Antibody designs against a putative XRE-family transcriptional regulator

The target was a putative transcriptional regulator of the XRE family from Actinomycetes, possibly a single domain of the full protein. The site comprised a helix end, the loop after it and nearby helical surfaces rich in aromatic residues.

Target sequence: MAPPGIGRLIRLARQRRGLSQYQVADALASCSGNHCVDRNRVARWERGGRVPDPYWRHWLGLVLELPRGRLDQAARISYAQRDYYGRIRR

Starting antibody Fv: VH: EVQLVESGGGVVQPGGSLRLSCVASGFTVSKYQMNWVRQAPGKGLEWVAFVSARIDFEYYAESVRGRFTISRDDSKNTVFLQMDSLRPEDTAIYYCAKDARDGLFRRGENYLDHWGQGTLVTVSS VL: QSALTQPASVSGSPGQSITISCTGTSSDIGGGGYVSWYRQHPGEAPKAIIFDTSKRPSGISNRFSGSKFGNTASLTISGLQAEDEADYYCAAFDSSGHRLFGGGTKVTVL

Predicted starting complex, target first:
């Protein structure tokens, strides 16, 4: 089974922990001390609109209890999917 | 009383290396996010790097990423900045600064509530 | 990397009020980020005077107040005194986790 892109990984991990997107955004702000994150940003990550950068992948790993390496691999998968569509069909 | 004392600054040629130290007293360094902030002569403040509270997550300004390394020695209550491949534009007073929040999962945003007096780094040929 | 814009200088007479602006983008101040302000007297380290946009650390005079609207934060110094003559820097995190500083504002008391 191919590993999921980062948006699906975030959604599944959040749902497994019983957290809303608002609760994830609040936890990210609280643990990082940086409030440039809200529910809309979490939603955009989950639906594949943006790939969270390395800074937010660190905090996502803490909040969702996921190894950083797993998030990084999922991000690479998501970027590869965007490159494929950009090369062929954009 | 919270105090931060920087040392290790000096004159170095381009391409050289220096290691800065920041010895803290009045608080436990590992409980707080710790930062280096620099100020070139006659210029403004530029954030350089932090190491997070409790865990060793390091983060850097793009201008220094790959050349500088921030670290923490909890047994000495000390923060370090290893500076490699130094350039003339790295010339500055380097401040060690403490973020205000104790640990993780706190309300509010981090801000730099205590600063050292700085140590001067000069990079010139 | 001066991503936050401040006026280079502001002046006022003793007893007057002055306001220093700090303008960013939707990726920092406008993206829900809080603002802190630092005062730096010549030859000294900076000192925090405002955090969380509008709050004062212990020991900071209530003559200092902060606010934010949209992409712009403001620091107001009321009852201007000679000791307020210094450089002032705003700061905020951006959406990529970098701490941004403004370019600094020199306050002159006339």
């Amino acid at each position: 089974m191919a590993p999921p892109g980062i948006g699906r990984l975030i959604r599944l991990a959040r749902q497994r922990r019983g957290l809303s997107q608002y609760q994830v955004a609040d936890a990210l702000a609280s643990c990082s001390g940086n409030h440039c994150v809200d529910r809309n940003r979490v939603a955009r990550w989950e639906r594949g609109g943006r790939v969270p950068d390395p800074y937010w992948r660190h905090w996502l790993g803490l909040v969702l209890e996921l190894p950083r390496g797993r998030l990084d691999q999922a991000a690479r998968i998501s970027y590869a999917q965007r490159d494929y569509y950009g090369r062929i069909r954009r | 009383e919270v105090q931060l004392v920087e040392s290790g600054g000096g004159v170095v040629q381009p391409g050289g290396s220096l290691r800065l130290s920041c010895v803290a007293s009045g608080f436990t360094v590992s409980k707080y996010q710790m930062n280096w902030v620099r100020q070139a002569p006659g210029k403004g403040l530029e954030w350089v790097a932090f190491v997070s509270a409790r865990i060793d997550f390091e983060y850097y300004a793009e201008s220094v990423r790959g050349r500088f390394t921030i670290s923490r020695d909890d047994s000495k209550n000390t923060v370090f900045l290893q500076m490699d491949s130094l350039r003339p534009e790295d010339t500055a007073i380097y401040y060690c600064a403490k973020d205000a929040r104790d640990g993780l999962f706190r309300r509010g945003e981090n801000y730099l509530d205590h600063w050292g007096q700085g140590t001067l780094v000069t990079v010139s040929s | 990397q001066s991503a936050l814009t401040q006026p280079a200088s502001v002046s006022g007479s003793p007893g007057q009020s002055i306001t220093i602006s700090c303008t960013g983008t939707s990726s920092d101040i406008g993206g829900g980020g809080y603002v802190s302000w630092y005062r730096q007297h010549p030859g000294e380290a900076p000192k925090a005077i405002i955090f969380d946009t509008s709050k004062r650390p212990s020991g900071i005079s209530n003559r200092f107040s902060g606010s934010k609207f949209g992409n712009t934060a403001s620091l107001t110094i009321s009852g201007l005194q000679a000791e307020d003559e210094a450089d002032y820097y705003c700061a905020a995190f951006d959406s990529s986790g970098h701490r941004l500083f403004g370019g600094g504002t020199k306050v002159t008391v006339l």

All structures and binding effects described here were computed, and none was measured. Heavy chain (HC) and light chain (LC) residues are numbered sequentially along each chain; residues without a chain label belong to the target.

Initially, HC Phe50, HC Phe57 and HC Tyr59 packed against Tyr55. The third HC binding loop lay along Ser30 to His35, while the third LC loop hydrogen-bonded to Asn34, Arg41, Asp53 and Trp56.

The first design, HC G108L, replaced a glycine whose backbone hydrogen-bonded to His35. Computed binding went up, and the replacement was kept. The leucine packed against Ser30, HC Arg101 moved its hydrogen bond from the Ser30 backbone to that of Cys31, and HC Glu109 left Asn34 and His35. Covering the helix end with a nonpolar side chain probably outweighed the lost contacts.

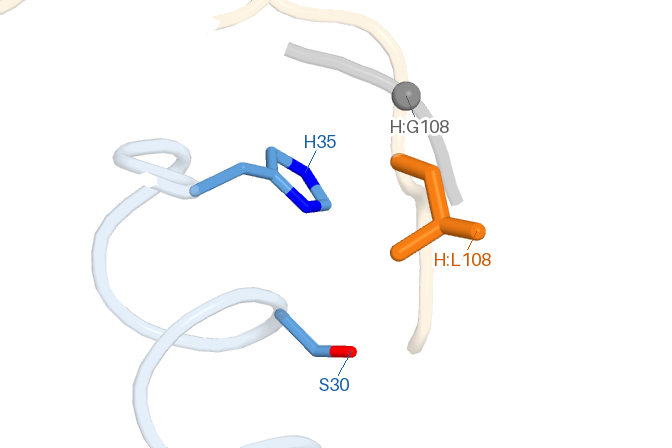
HC G108L near Ser30 and His35, with the old residue gray, the new one orange and the target blue. Dashes in these pictures mark polar contacts in a single prediction; the text follows the consensus of the predictions, so the two can differ.

In HC F57S/HC R101L/LC G32R, the original phenylalanine rested on Tyr55 and His58, the arginine bonded to the Cys31 and Ser32 backbone, and the glycine grazed His35. The calculation strongly disfavored this design. It yielded no reliable binding mode. Losing an aromatic ring and a hydrogen-bond donor together was a plausible cause, though the effects could not be separated.

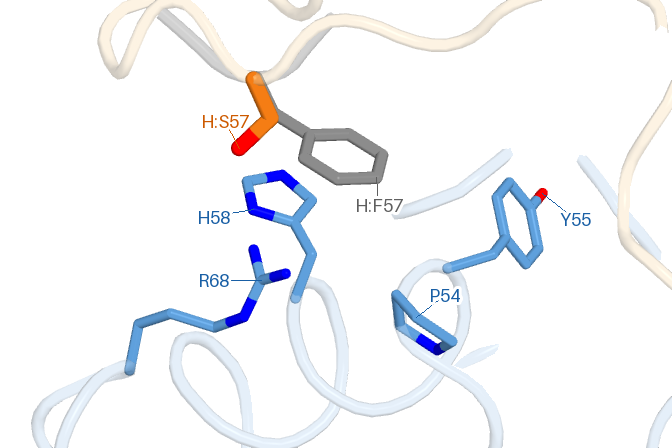
HC F57S overlaid on the earlier pose, near Tyr55 and His58.

HC R101K changed only that arginine, which also packed on Ser32 and Gly33. Computed binding went down. Lysine bonded to the Ser30 backbone and still touched Gly33, but HC Leu108 lost Ser30, even as HC Glu109 gained contacts with His35. Positive charge alone was apparently insufficient; arginine's broad, flat guanidinium group may suit this stretch of backbone better.

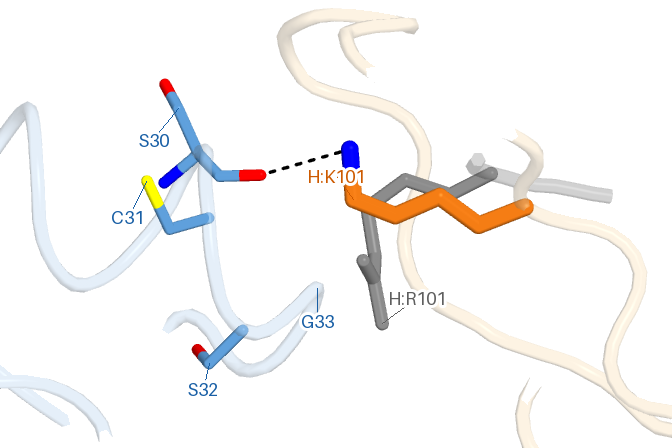
HC R101K beside Ser30 to Gly33.

LC S96V replaced a serine then in light contact with Asp53 and Tyr55. Computed binding fell sharply. The antibody shifted, leaving the valine brushing Trp59 and Leu62 and breaking the backbone hydrogen bond from LC Asp94 to Asn34. A branched, nonpolar side chain probably fitted poorly beside Asp53, where serine could offer a hydroxyl.

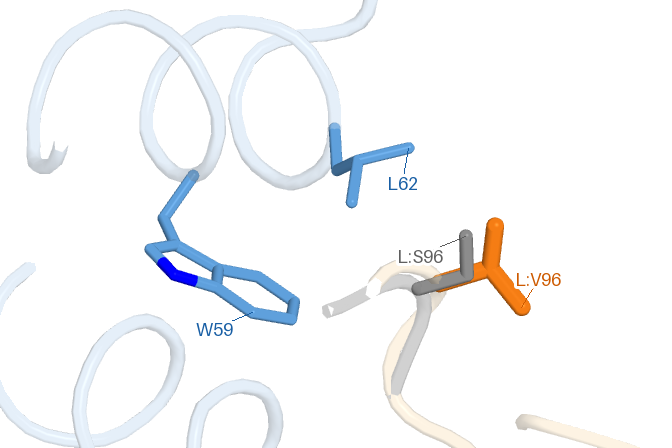
LC S96V near Trp59 and Leu62, with the old binder overlaid on the new pose.

HC F50I/HC N110Y/LC D28Y altered a phenylalanine packed on Tyr55, an asparagine bonded to the Gly33 backbone and an aspartate at the fringe of Cys36. The combination was heavily disfavored by the calculation, and no dependable pose emerged. Tyrosine may have crowded Gly33, or isoleucine may have covered Tyr55 poorly.

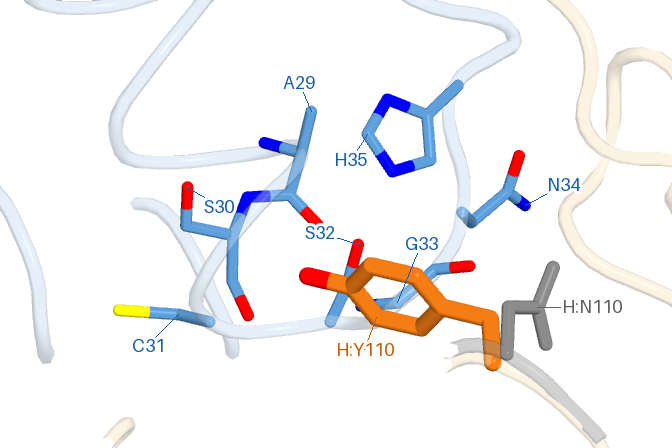
HC N110Y overlaid on the earlier pose, beside Ala29 to His35.

HC N110G/LC S27T/LC G33A removed the same asparagine side chain and enlarged LC residues that lightly touched Cys36 and, for the glycine, His35. Computed binding decreased. HC Gly110 bonded to Gly33 through its backbone, and the LC contacts stayed marginal. HC Arg107 gained a salt bridge to Asp26, but HC Leu108 again left Ser30, suggesting that new polar contacts did not make up for a disturbed loop.

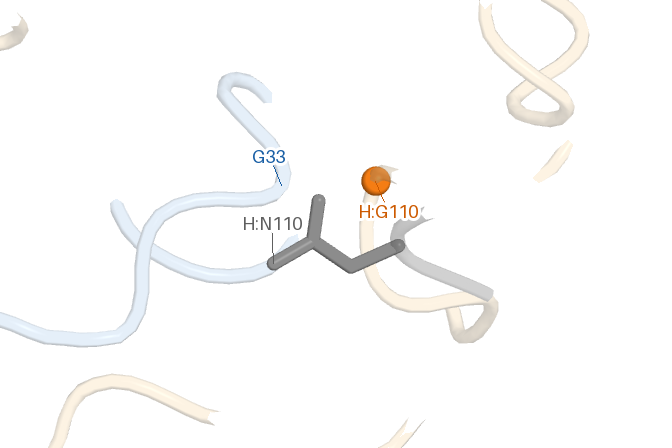
HC N110G beside Gly33.

HC F57Y/LC Y34R changed the ring lying on Tyr55 and His58 and a tyrosine packed against His35. The calculation disfavored the pair. HC Tyr57 kept both partners, and LC Arg34 added a hydrogen bond to His35, as did HC Glu109. HC Leu108 lost its packing on Ser30, which may have mattered more than these gains.

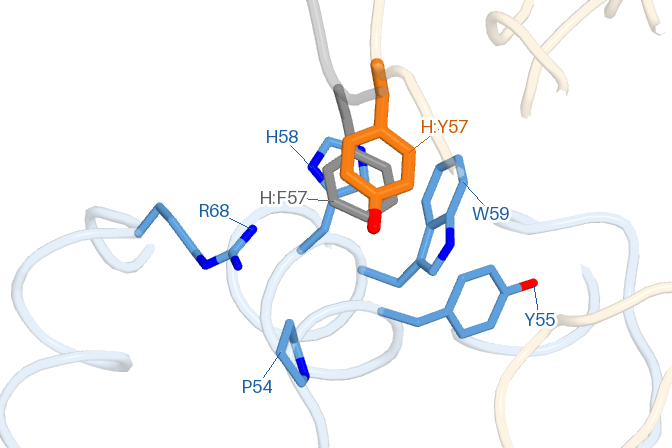
HC F57Y near Tyr55, His58 and Trp59.

HC L108H replaced the leucine on Ser30 directly. Computed binding dropped. Histidine found no stable target contact, and HC Arg101 stopped packing on Gly33. The flat, more polar ring seemed less able than leucine to settle against the helix end.

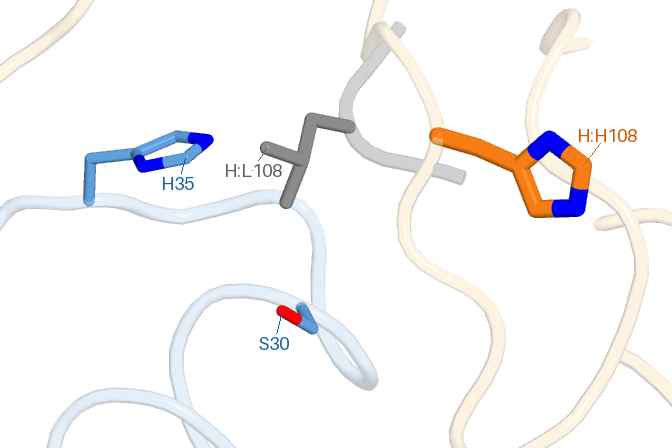
HC L108H near Ser30 and His35.

In HC I55E/LC F93L, the isoleucine had packed on His58 and the phenylalanine on Gly33 and Asn34. The calculation favored this design, which became the best design so far. Glutamate stayed against His58, while leucine retained only Asn34. An acidic group might complement the histidine, and a smaller side chain might ease the fit at Asn34, but the contacts showed no clear gain and neither replacement was tested alone.

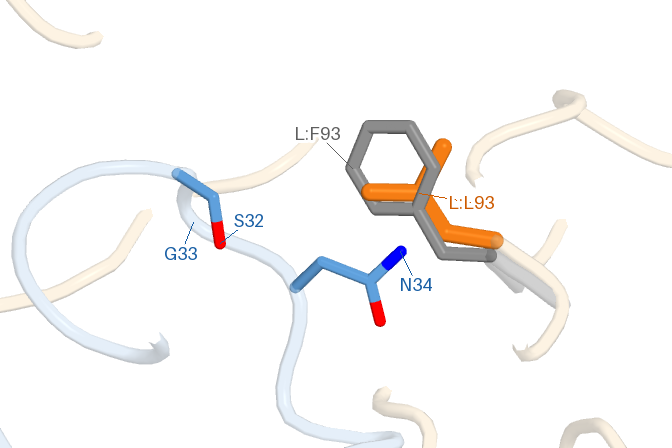
LC F93L beside Ser32, Gly33 and Asn34.

HC F105Y/LC D28Q changed residues that only skimmed Ser30 and Cys36, respectively. Computed binding went down steeply. The tyrosine packed on Cys31, and the glutamine had no lasting contact. These small differences did not explain so large a loss.

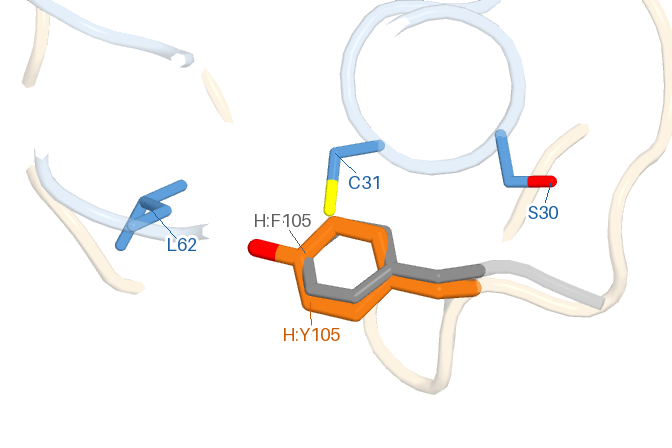
HC F105Y near Ser30, Cys31 and Leu62.

LC D28N exchanged the aspartate near Cys36 for its neutral counterpart. Computed binding was essentially unchanged, and the replacement was not kept. Asparagine made the same faint contact, so the charge at this position appeared to matter little.

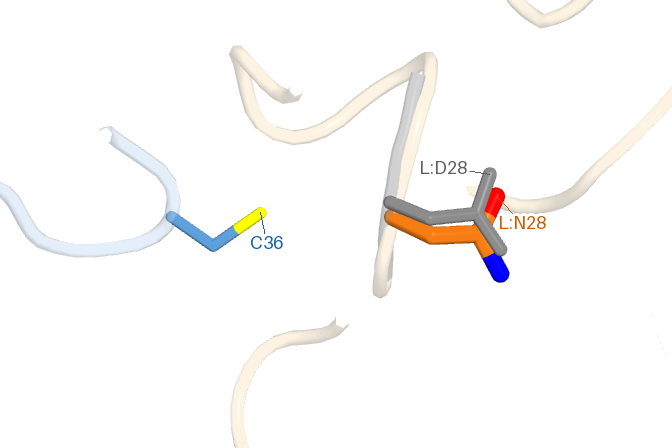
LC D28N beside Cys36.

HC R101H/LC G31L/LC D94W replaced the arginine, then bonded to the Ser30 and Cys31 backbone, a glycine near His35 and Cys36, and the aspartate whose backbone bonded to Asn34. The design was strongly disfavored by the calculation. No trustworthy pose was obtained. Histidine lacks arginine's reach and the larger LC residues could have crowded the target loop, but the cause remained unresolved.

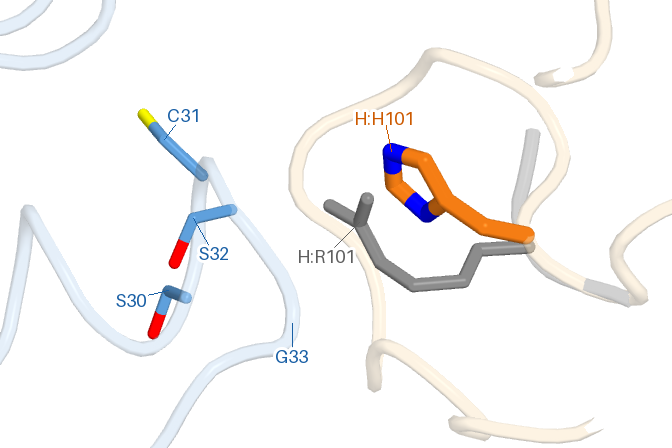
HC R101H overlaid on the earlier pose, beside Ser30 to Gly33.

In HC D99N/HC L104P/LC S95D, neither original HC residue had a persistent target contact at this stage, while the serine's backbone bonded to Arg41 and Trp56. Computed binding went up, and all three replacements were carried forward. HC Asn99 still had no steady partner, HC Pro104 packed on Leu62, and LC Asp95 preserved the backbone bonds. HC Leu108 gained a backbone bond to Ser30 and packing on Ser32, while HC Arg101 released Cys31. Proline may have stiffened the loop in a useful shape, and aspartate may have complemented the charge of Arg41, although no salt bridge was seen there.

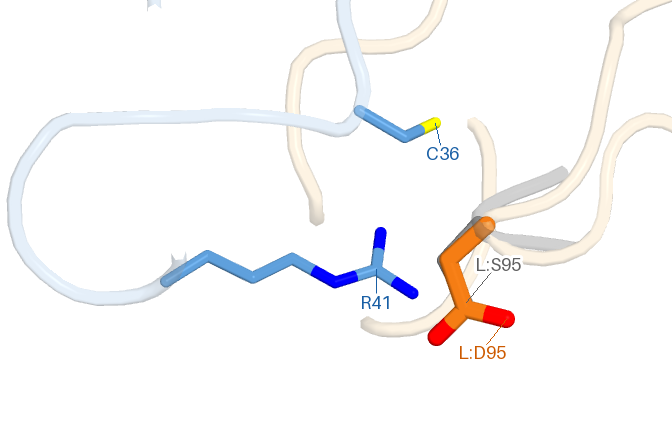
LC S95D near Cys36 and Arg41.

HC F50Y/LC D95S added a hydroxyl to the ring packed on Tyr55 and restored serine at the position bonded to Arg41 and Trp56. Computed binding declined markedly. Serine kept the backbone bonds, but HC Tyr50 only grazed Tyr55 and Trp59. The hydroxyl may have spoiled the aromatic packing, with loss of the negative charge possibly contributing.

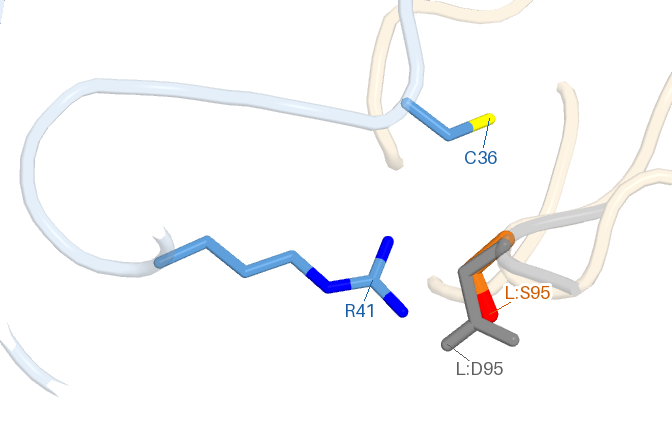
LC D95S near Cys36 and Arg41.

HC L108R/LC G32L/LC Y34G replaced the leucine seated along Ser30, Ser32 and Gly33, a glycine just touching His35 and the tyrosine packed on His35. The calculation disfavored this design by a wide margin. The pose shifted: HC Arg108 merely brushed His35, LC Leu32 packed on Cys36 and Asp38, and LC Gly34 lost contact. HC Glu55 moved from His58 to Leu62, and LC Asp94 lost its bond to Asn34. Removing side chains that held the target loop probably allowed the slippage.

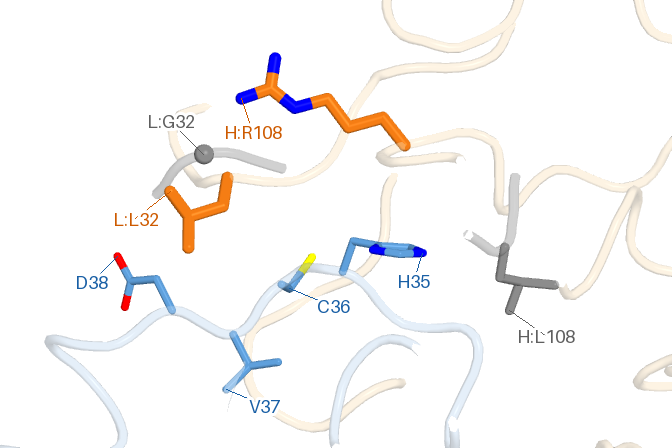
HC L108R/LC G32L near His35 to Asp38, with the old binder overlaid on the new pose.

The best design overall carried HC I55E/HC D99N/HC L104P/HC G108L/LC F93L/LC S95D. Its computed binding was far above that of the start, and its interface was predicted with confidence.

Final sequence: VH: EVQLVESGGGVVQPGGSLRLSCVASGFTVSKYQMNWVRQAPGKGLEWVAFVSAREDFEYYAESVRGRFTISRDDSKNTVFLQMDSLRPEDTAIYYCAKNARDGPFRRLENYLDHWGQGTLVTVSS VL: QSALTQPASVSGSPGQSITISCTGTSSDIGGGGYVSWYRQHPGEAPKAIIFDTSKRPSGISNRFSGSKFGNTASLTISGLQAEDEADYYCAALDDSGHRLFGGGTKVTVL

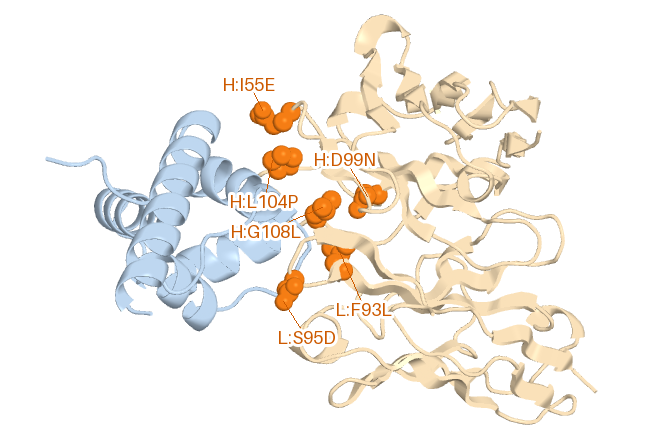
The final complex, with the target pale blue, the binder pale orange and side chains that differ from the start as orange spheres.

The predictions favored aromatic packing around Tyr55 by HC Phe50, HC Phe57 and HC Tyr59, together with a close fit along Ser30 to His35. Leucine at HC 108 had the clearest support, outperforming both glycine and histidine. Single replacements also favored arginine over lysine at HC 101, although it was not among the final contacts, and a small, polar serine over valine at LC 96, beside Asp53.

The favored interface also placed LC Tyr34 on His35, HC Pro104 and HC Phe105 on Leu62, and the backbone of LC 94 and 95 against Asn34, Arg41 and Trp56. Acidic residues at HC 55 and LC 95, leucine at LC 93 and the proline were supported only in combination. With the same caveat, the predictions argued against replacing HC Phe50 or HC Phe57, or adding bulk at HC 110 and LC 31 or 32. New polar contacts gave no predicted benefit in designs where HC Leu108 lost its place against Ser30.